Biochemist: The target is the bacterial phosphoribosylformylglycinamidine synthase subunit PurS: MFEVKITINLKPTVNNPEGLTIKSSLESLGFSNLNSVRVGKNIIVKIDSDDKNEVILQVEEMCSKLLANPIIEQYEFDINQI

The starting nanobody, numbered sequentially along its chain: QVQLQESGGGSVQPGGSLTLSCAASGYDDDIISEGWFRQAPGKENEGVAAIRIVSGRTTYADSVKGRFTISRDNAKDTVYLRMNSLKPEDTAIYYCASDRRVRFYGGNYDYWGQGTQVTVSS

Modelled complex:
Amino acid sequence: MFEVKITINLKPTVNNPEGLTIKSSLESLGFSNLNSVRVGKNIIVKIDSDDKNEVILQVEEMCSKLLANPIIEQYEFDINQI
Amino acid sequence: QVQLQESGGGSVQPGGSLTLSCAASGYDDDIISEGWFRQAPGKENEGVAAIRIVSGRTTYADSVKGRFTISRDNAKDTVYLRMNSLKPEDTAIYYCASDRRVRFYGGNYDYWGQGTQVTVSS
Repeated sequence: MFEVKITINLKPTVNNPEGLTIKSSLESLGFSNLNSVRVGKNIIVKIDSDDKNEVILQVEEMCSKLLANPIIEQYEFDINQI
Repeated sequence: QVQLQESGGGSVQPGGSLTLSCAASGYDDDIISEGWFRQAPGKENEGVAAIRIVSGRTTYADSVKGRFTISRDNAKDTVYLRMNSLKPEDTAIYYCASDRRVRFYGGNYDYWGQGTQVTVSS
């Protein structure tokens, strides 16, 4: 069995409105030296398989078909056997 | 220990072509992404291209799309960067990198080579 931790972020050139709102709120709380704040998603998938390469191909397909919008987002993931 | 060795750098005129190679050694079965980065004089390091070892998928920075091609020889654990239509702004030290995660271009990679100089000038 594999645990896959998928990180989905907006591409660096795409504005992150949630990050801008959090930055503004943190500044109001006294954290005044912030250069930037950006927010992304973590998705944890447990896959019942014993073939790591098959899991890699499957997760790449999940990301391309559903989990990430390829126009504005990018994905990365790591894989651990559990 | 993972070791990466770049080669193929040099000087070329604008519009020229160059192919960089990166020979890897010490890979275990956990290395799954490879990429090229570059650093021009006085500028920050930037990602150029990445390839996924298992899927073969590639990603490119917008500044090099259509001009550069990343590829690999799976038998030799060697990754290539074929650079066509070179411009003076492509002048930089180019670094090979590899990682245990699936990465896009410009990600934070774990292992790095020493770099090879590419100079594009008339």

Structural biologist: All structures and binding effects here are computed predictions, not experimental measurements.

Biochemist: The first candidate carries Ile32Thr in CDR1, Ser55Glu in CDR2, and Arg101Asn and Arg103Ser in CDR3. On the target, Ile32 packs against Ile56, Ser55 hydrogen-bonds to Glu60, and the arginines form salt bridges with Asp78 and Glu76, respectively. Is binding tightened or loosened?

Structural biologist: Loosened, by the prediction, so the starting design remains the incumbent. No reliable binding geometry emerges. Removing positive charges and adding a negative one probably suits this acidic surface poorly, though no swap is isolated.

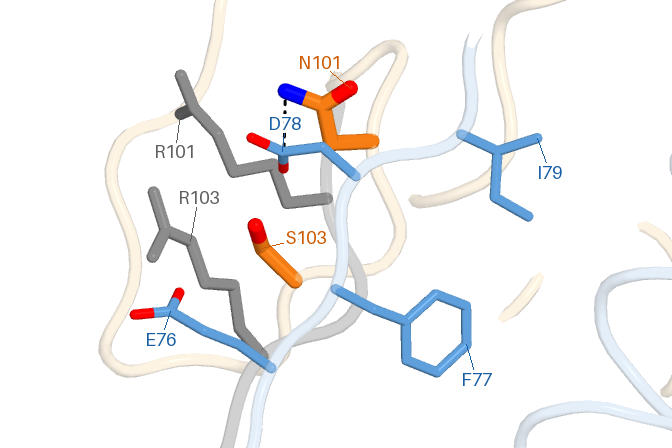
Arg101Asn and Arg103Ser near target Glu76 and Asp78, with old side chains gray, new ones orange and target residues blue. Here and below, any dashes link polar atoms that lie close in one sampled model; the discussion ignores those that don't recur across predictions.

Biochemist: Next come Asp30Arg, Ser55Ala, Arg101Lys and Val102Leu. Asp30 pairs with the target's Lys52, while Val102 rests on its Phe77 and hydrogen-bonds to it, backbone to backbone. Would these hurt binding?

Structural biologist: Yes, they're predicted to hurt, and the placement is again uncertain. Arg30 might repel Lys52, and alanine cannot supply serine's side-chain hydrogen bond.

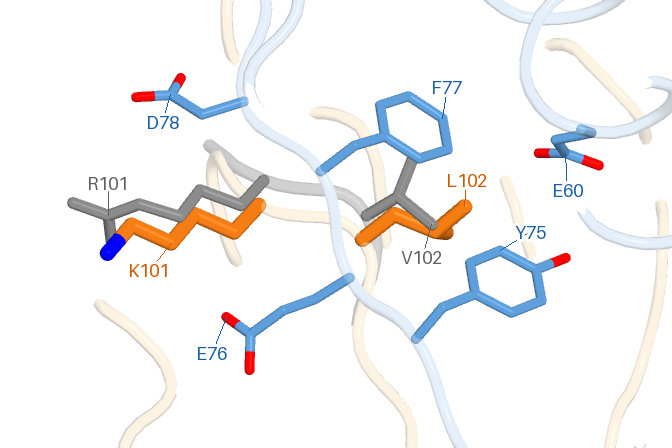
Val102Leu and Arg101Lys near target Glu60, Phe77 and Asp78.

Biochemist: Does Val102Leu alone, at that Phe77 contact, reduce affinity?

Structural biologist: Yes, computed affinity decreases, with no trustworthy arrangement to inspect. Valine branches close to the backbone and favors an extended strand, so it may fit here better than the longer leucine.

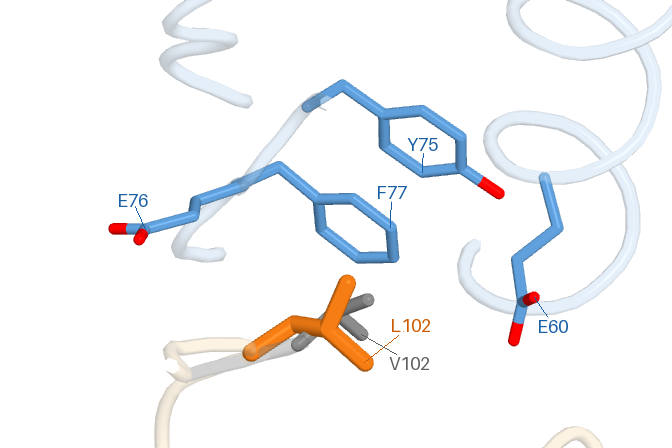
Val102Leu near target Glu60, Tyr75 and Phe77.

Biochemist: Ser55Arg replaces the hydroxyl that bonds to the target's Glu60. Tighter or looser?

Structural biologist: Looser, in the model, and the binder finds no convincing position. Opposite charges look attractive, but a long side chain may not fit where serine does.

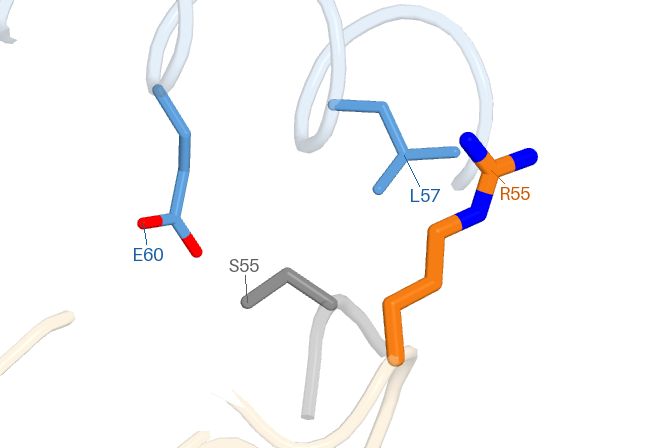
Ser55Arg laid onto the earlier design's pose, near target Leu57 and Glu60.

Biochemist: Now Ile32Leu, Arg103Tyr, Phe104Asn and Tyr105Arg. The first three old residues meet the target's Ile56, Glu76 and Gln74, respectively, while Tyr105 has no lasting partner. Would this hurt?

Structural biologist: No, it should help greatly, and this becomes the incumbent. Leu32 keeps the Ile56 contact. Tyr103 lies against Glu76 without a salt bridge, but the binder's Arg101 gains one there. Arg105 sits against the target's like-charged Lys11. Asn104 packs against Gln74 and Tyr75 and hydrogen-bonds to the Tyr75 backbone, including through its own backbone. Better pairing along that target strand is a plausible reason, though the swaps share the credit.

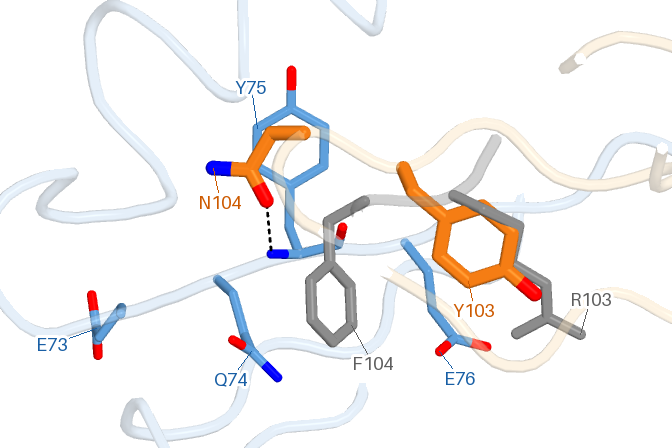
Phe104Asn and Arg103Tyr near target Gln74, Tyr75 and Glu76.

Biochemist: Take Arg52Asn, Tyr103Arg, Asn104Phe and Gly107Asp. Arg52, in CDR2, bridges to the target's Glu60 and hydrogen-bonds to its Tyr75. Tyr103 and Asn104 line the strand, and Gly107 has no regular contact. Does affinity drop?

Structural biologist: Yes, predicted affinity falls sharply, so the incumbent stays. Arg103 regains its salt bridge and Asn52 bonds to Glu60, but Phe104 and Asp107 hold nothing steadily. Losing the links to Tyr75 from both 52 and 104 may be the main cost.

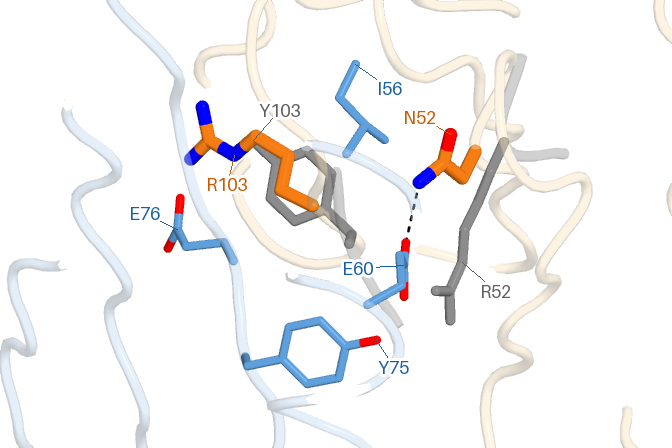
Arg52Asn and Tyr103Arg near target Glu60, Tyr75 and Glu76.

Biochemist: With Arg105Phe, at the residue lying against the target's Lys11, is binding tightened or loosened?

Structural biologist: Tightened, the model says, and we keep it. Phe105 only grazes the target's Gln74, and the binder's Arg52 loses its salt bridge to Glu60. The gain probably comes from relieving repulsion with Lys11 more than from new packing.

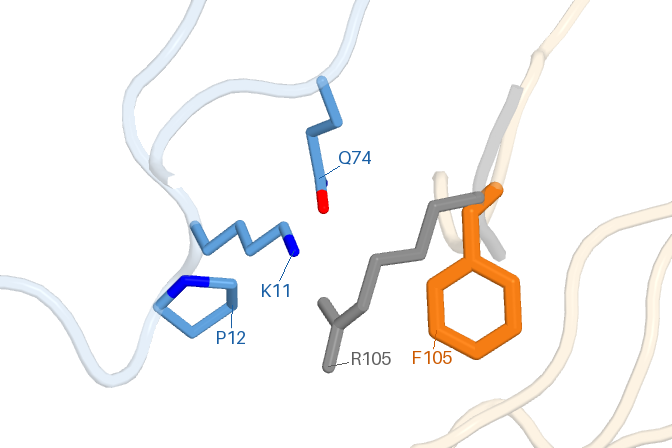
Arg105Phe near target Lys11, Pro12 and Gln74.

Biochemist: Tyr103 rests against the target's Glu76. Would Tyr103Arg by itself hurt?

Structural biologist: No, it's expected to help, and it joins the incumbent. Arginine keeps the packing and restores the salt bridge, which likely explains the gain. The earlier tyrosine may simply have been carried along by its companion swaps.

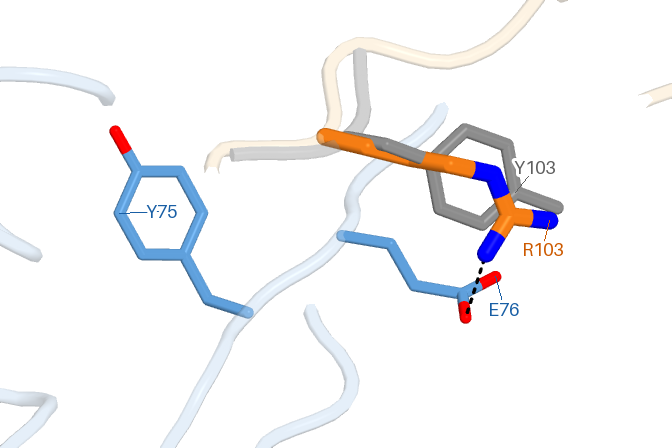
Tyr103Arg near target Tyr75 and Glu76.

Biochemist: Arg101 now bridges to the target's Glu76 and packs against Phe77 and Asp78. Does Arg101Lys reduce affinity?

Structural biologist: No, modelled affinity holds about steady, and arginine stays. Lysine keeps the salt bridge and the Phe77 contact, packing against Glu76 in place of Asp78. Either long, positive side chain seems adequate.

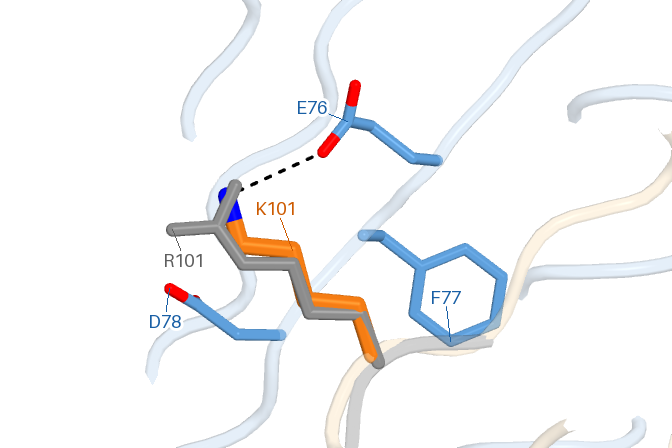
Arg101Lys near target Glu76, Phe77 and Asp78.

Biochemist: Consider Leu32Ile, Asn104Phe, Phe105Tyr and Gly106Ser. Leu32 meets the target's Ile56, Asn104 bonds to its Tyr75, and the other two brush Gln74. Tighter or looser?

Structural biologist: Much looser, as computed. Ile32 still reaches Ile56, Tyr105 packs against Gln74, and both Tyr105 and Ser106 hydrogen-bond to Glu76. However, Phe104 loses Tyr75, Arg101 loses its salt bridge, and the binder's Lys65 approaches the target's Lys11. The loop appears to shift, and its new bonds apparently don't compensate.

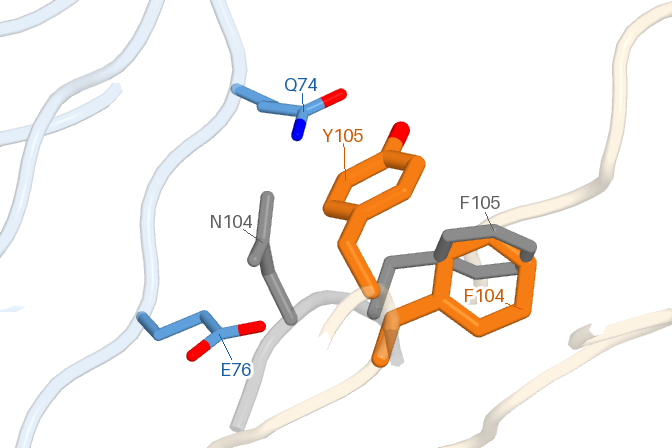
Asn104Phe and Phe105Tyr near target Gln74 and Glu76, with the old binder laid onto the new pose.

Biochemist: Val54, in CDR2, nestles against Asn53, Ile56 and Leu57 on a target helix. Would Val54Leu hurt?

Structural biologist: Yes, it's predicted to hurt badly. Leucine keeps Asn53 and Ile56 but misses Leu57. Farther away, the binder's Asn104 loses its backbone pairing with Tyr75, although Arg52 regains the Glu60 salt bridge. The extra bulk may nudge the whole binder out of position.

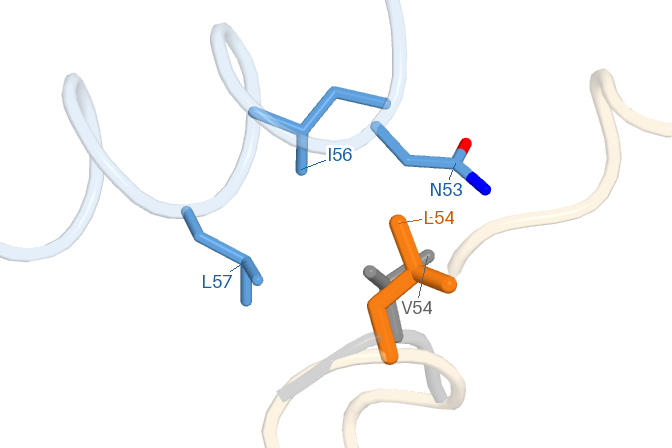
Val54Leu near target Asn53, Ile56 and Leu57.

Biochemist: Does Ser55Gly, at the hydrogen bond to the target's Glu60, reduce affinity?

Structural biologist: Yes, predicted affinity decreases. Glycine loses that bond and scarcely reaches Leu57, and the binder's Asn104 again loses its backbone pairing, despite a new bond from Asp29 to the target's Lys52. Every replacement for this serine so far comes in a poorer candidate, suggesting that both small size and the hydroxyl matter.

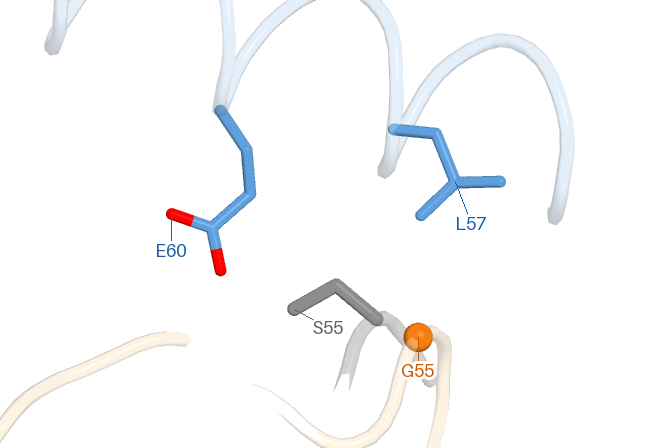
Ser55Gly near target Leu57 and Glu60.

Biochemist: Next are Val54Tyr, Arg57His, Arg103Lys and Phe105Leu. Val54 sits on the target helix, Arg57 in CDR2 hydrogen-bonds to the target's Ser64, Arg103 pairs with Glu76, and Phe105 skims Gln74. Is binding tightened or loosened?

Structural biologist: Greatly loosened, going by the prediction. Tyr54 misses Leu57, just as leucine does. His57 and Leu105 have no stable partners, Lys103 touches Glu76 without a salt bridge, and Asn104 lets go of Tyr75. Bulk at 54 is a suspect, but any of these losses could contribute.

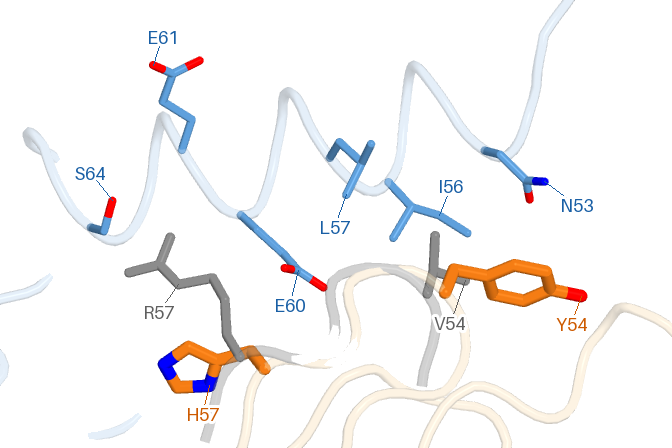
Val54Tyr and Arg57His near target Asn53, Ile56, Leu57 and Ser64.

Biochemist: Would Leu32Trp, Arg57Glu, Arg101Tyr and Asn104Phe hurt? The old residues engage the target's Ile56, Ser64, Glu76 and Tyr75, respectively.

Structural biologist: Yes, the expected damage is severe, and the model cannot place the binder with confidence. Tryptophan may crowd the helix, Glu57 brings negative charge toward the target's Glu60 and Glu61, and tyrosine cannot form a salt bridge. These possibilities can't be separated.

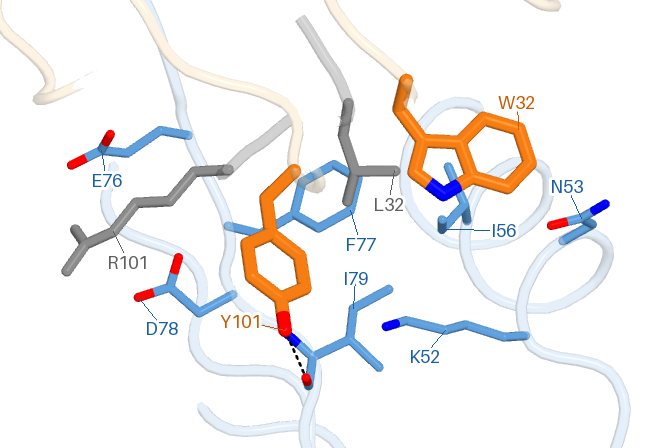
Arg101Tyr and Leu32Trp near target Ile56, Glu76, Phe77 and Asp78.

Biochemist: Now Asp30Glu, Leu32Ile, Arg57Lys and Gly106Ala, whose old residues meet the target's Lys52, Ile56, Ser64 and, faintly, Gln74. Does affinity fall?

Structural biologist: Yes, computed affinity falls steeply, and no dependable complex emerges to show why. Every charge is preserved, so side-chain reach, shape or loop flexibility may matter as well.

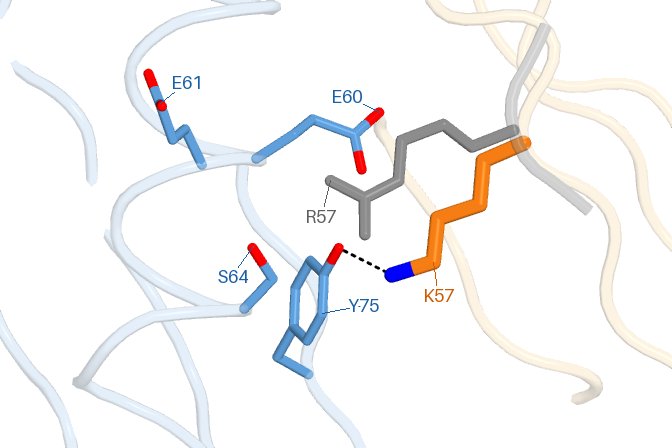
Arg57Lys near target Glu60, Glu61 and Ser64.

Biochemist: Gly107, in CDR3, makes only glancing contact with the target's Gln74. With Gly107Ser, tighter or looser?

Structural biologist: Looser, the model suggests. Serine finds no lasting partner, and the contacts explain little. Glycine may allow a backbone bend that other residues resist.

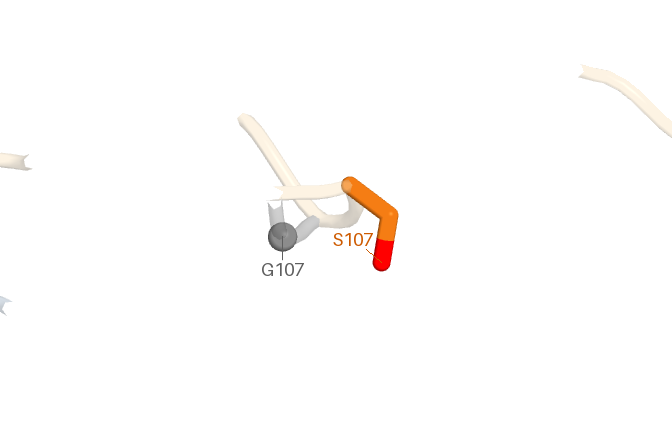
Gly107Ser, with no target residue close enough to be drawn.

Biochemist: Would Gly107Thr, at that same light contact, hurt?

Structural biologist: Yes, it's predicted to hurt too. Threonine has no steady hold on the target, although the binder's Phe105 now packs against Gln74. That again fits a role for glycine in shaping the loop.

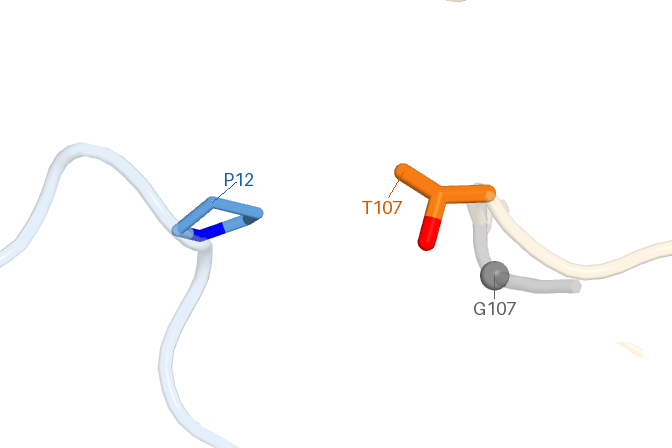
Gly107Thr near target Pro12.

Biochemist: Arg52 lies against the target's Glu60 and hydrogen-bonds to Tyr75. Does Arg52Asn alone reduce affinity?

Structural biologist: Yes, modelled affinity drops a great deal. Asparagine packs against Glu60 and hydrogen-bonds to it, but no longer reaches Tyr75. Arginine's length and positive charge probably both count, and this swap could account for much of the earlier loss in the candidate that included it.

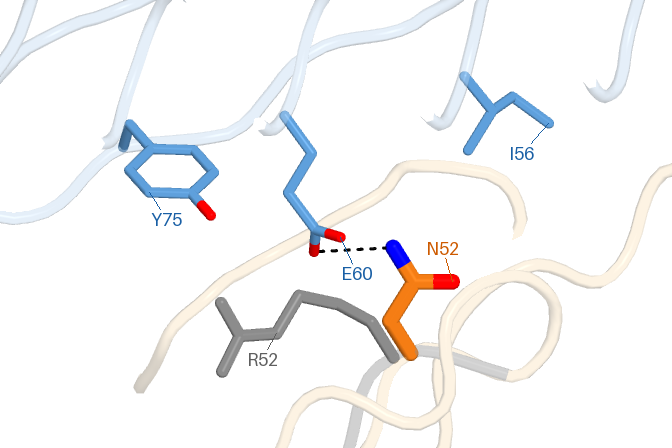
Arg52Asn near target Ile56, Glu60 and Tyr75.

Biochemist: Asn104 packs against the target's Gln74 and Tyr75 and bonds to the Tyr75 backbone. With Asn104Tyr, is binding tightened or loosened?

Structural biologist: Loosened, by the prediction. Tyrosine packs against Gln74 and hydrogen-bonds to it, but the Tyr75 bonds vanish, even as the binder's Arg52 and Asp29 gain contacts. Phenylalanine also lacks those bonds wherever it can be placed, so a compact amide seems better suited to this strand than a ring.

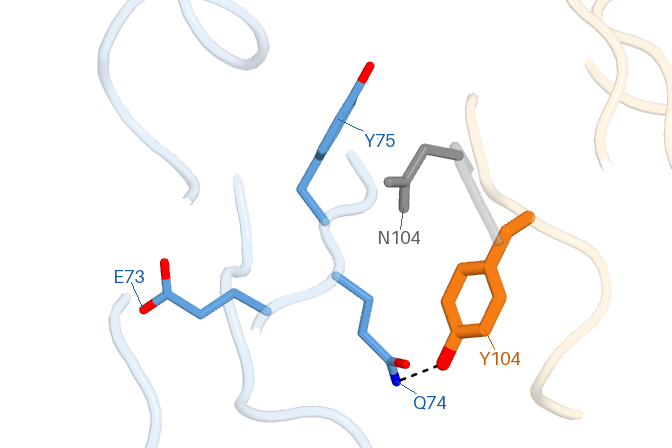
Asn104Tyr near target Glu73, Gln74 and Tyr75.

Biochemist: Which design comes out best overall?

Structural biologist: The incumbent, carrying Ile32Leu, Phe104Asn and Tyr105Phe, with Arg103 back as it began. It is predicted to bind far better than the start, and its interface is modelled with confidence.

Its sequence: QVQLQESGGGSVQPGGSLTLSCAASGYDDDILSEGWFRQAPGKENEGVAAIRIVSGRTTYADSVKGRFTISRDNAKDTVYLRMNSLKPEDTAIYYCASDRRVRNFGGNYDYWGQGTQVTVSS

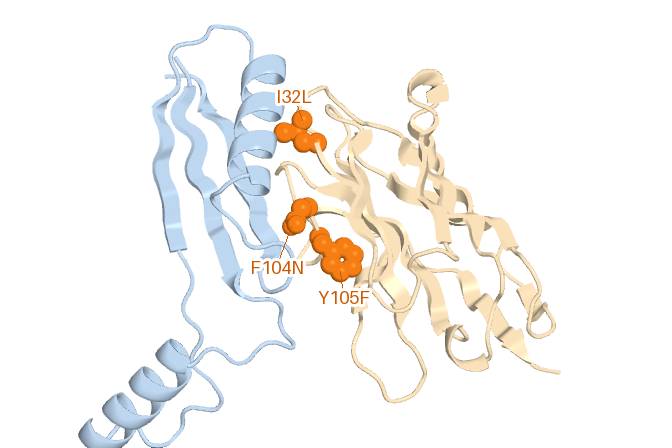
The whole final complex, with the target pale blue, the binder pale orange and side chains that differ from the start as orange spheres.

Biochemist: What does this target want from a binder?

Structural biologist: The predictions favor gripping a helix and a strand together. On the strand side, they favor Val102 pairing with the target's Phe77 backbone, Asn104 bonding to its Tyr75 backbone, and positive charge facing Glu76: arginine at 103, and arginine or lysine at 101.

On the helix side, they favor compact Val54 against the target's Asn53, Ile56 and Leu57, the Ser55 hydroxyl on Glu60, and long Arg52 spanning Glu60 and Tyr75. The binder's Asp30, Leu32 and Arg57 complete the interface at Lys52, Ile56 and Ser64, though none is tested alone.

They disfavor larger side chains at binder positions 54, 55 and 102, a shorter, neutral one at 52, rings at 104, positive charge at 105 beside the target's Lys11, and replacing Gly107. Even a swap that preserves chemical character can cost predicted affinity when it changes the fit.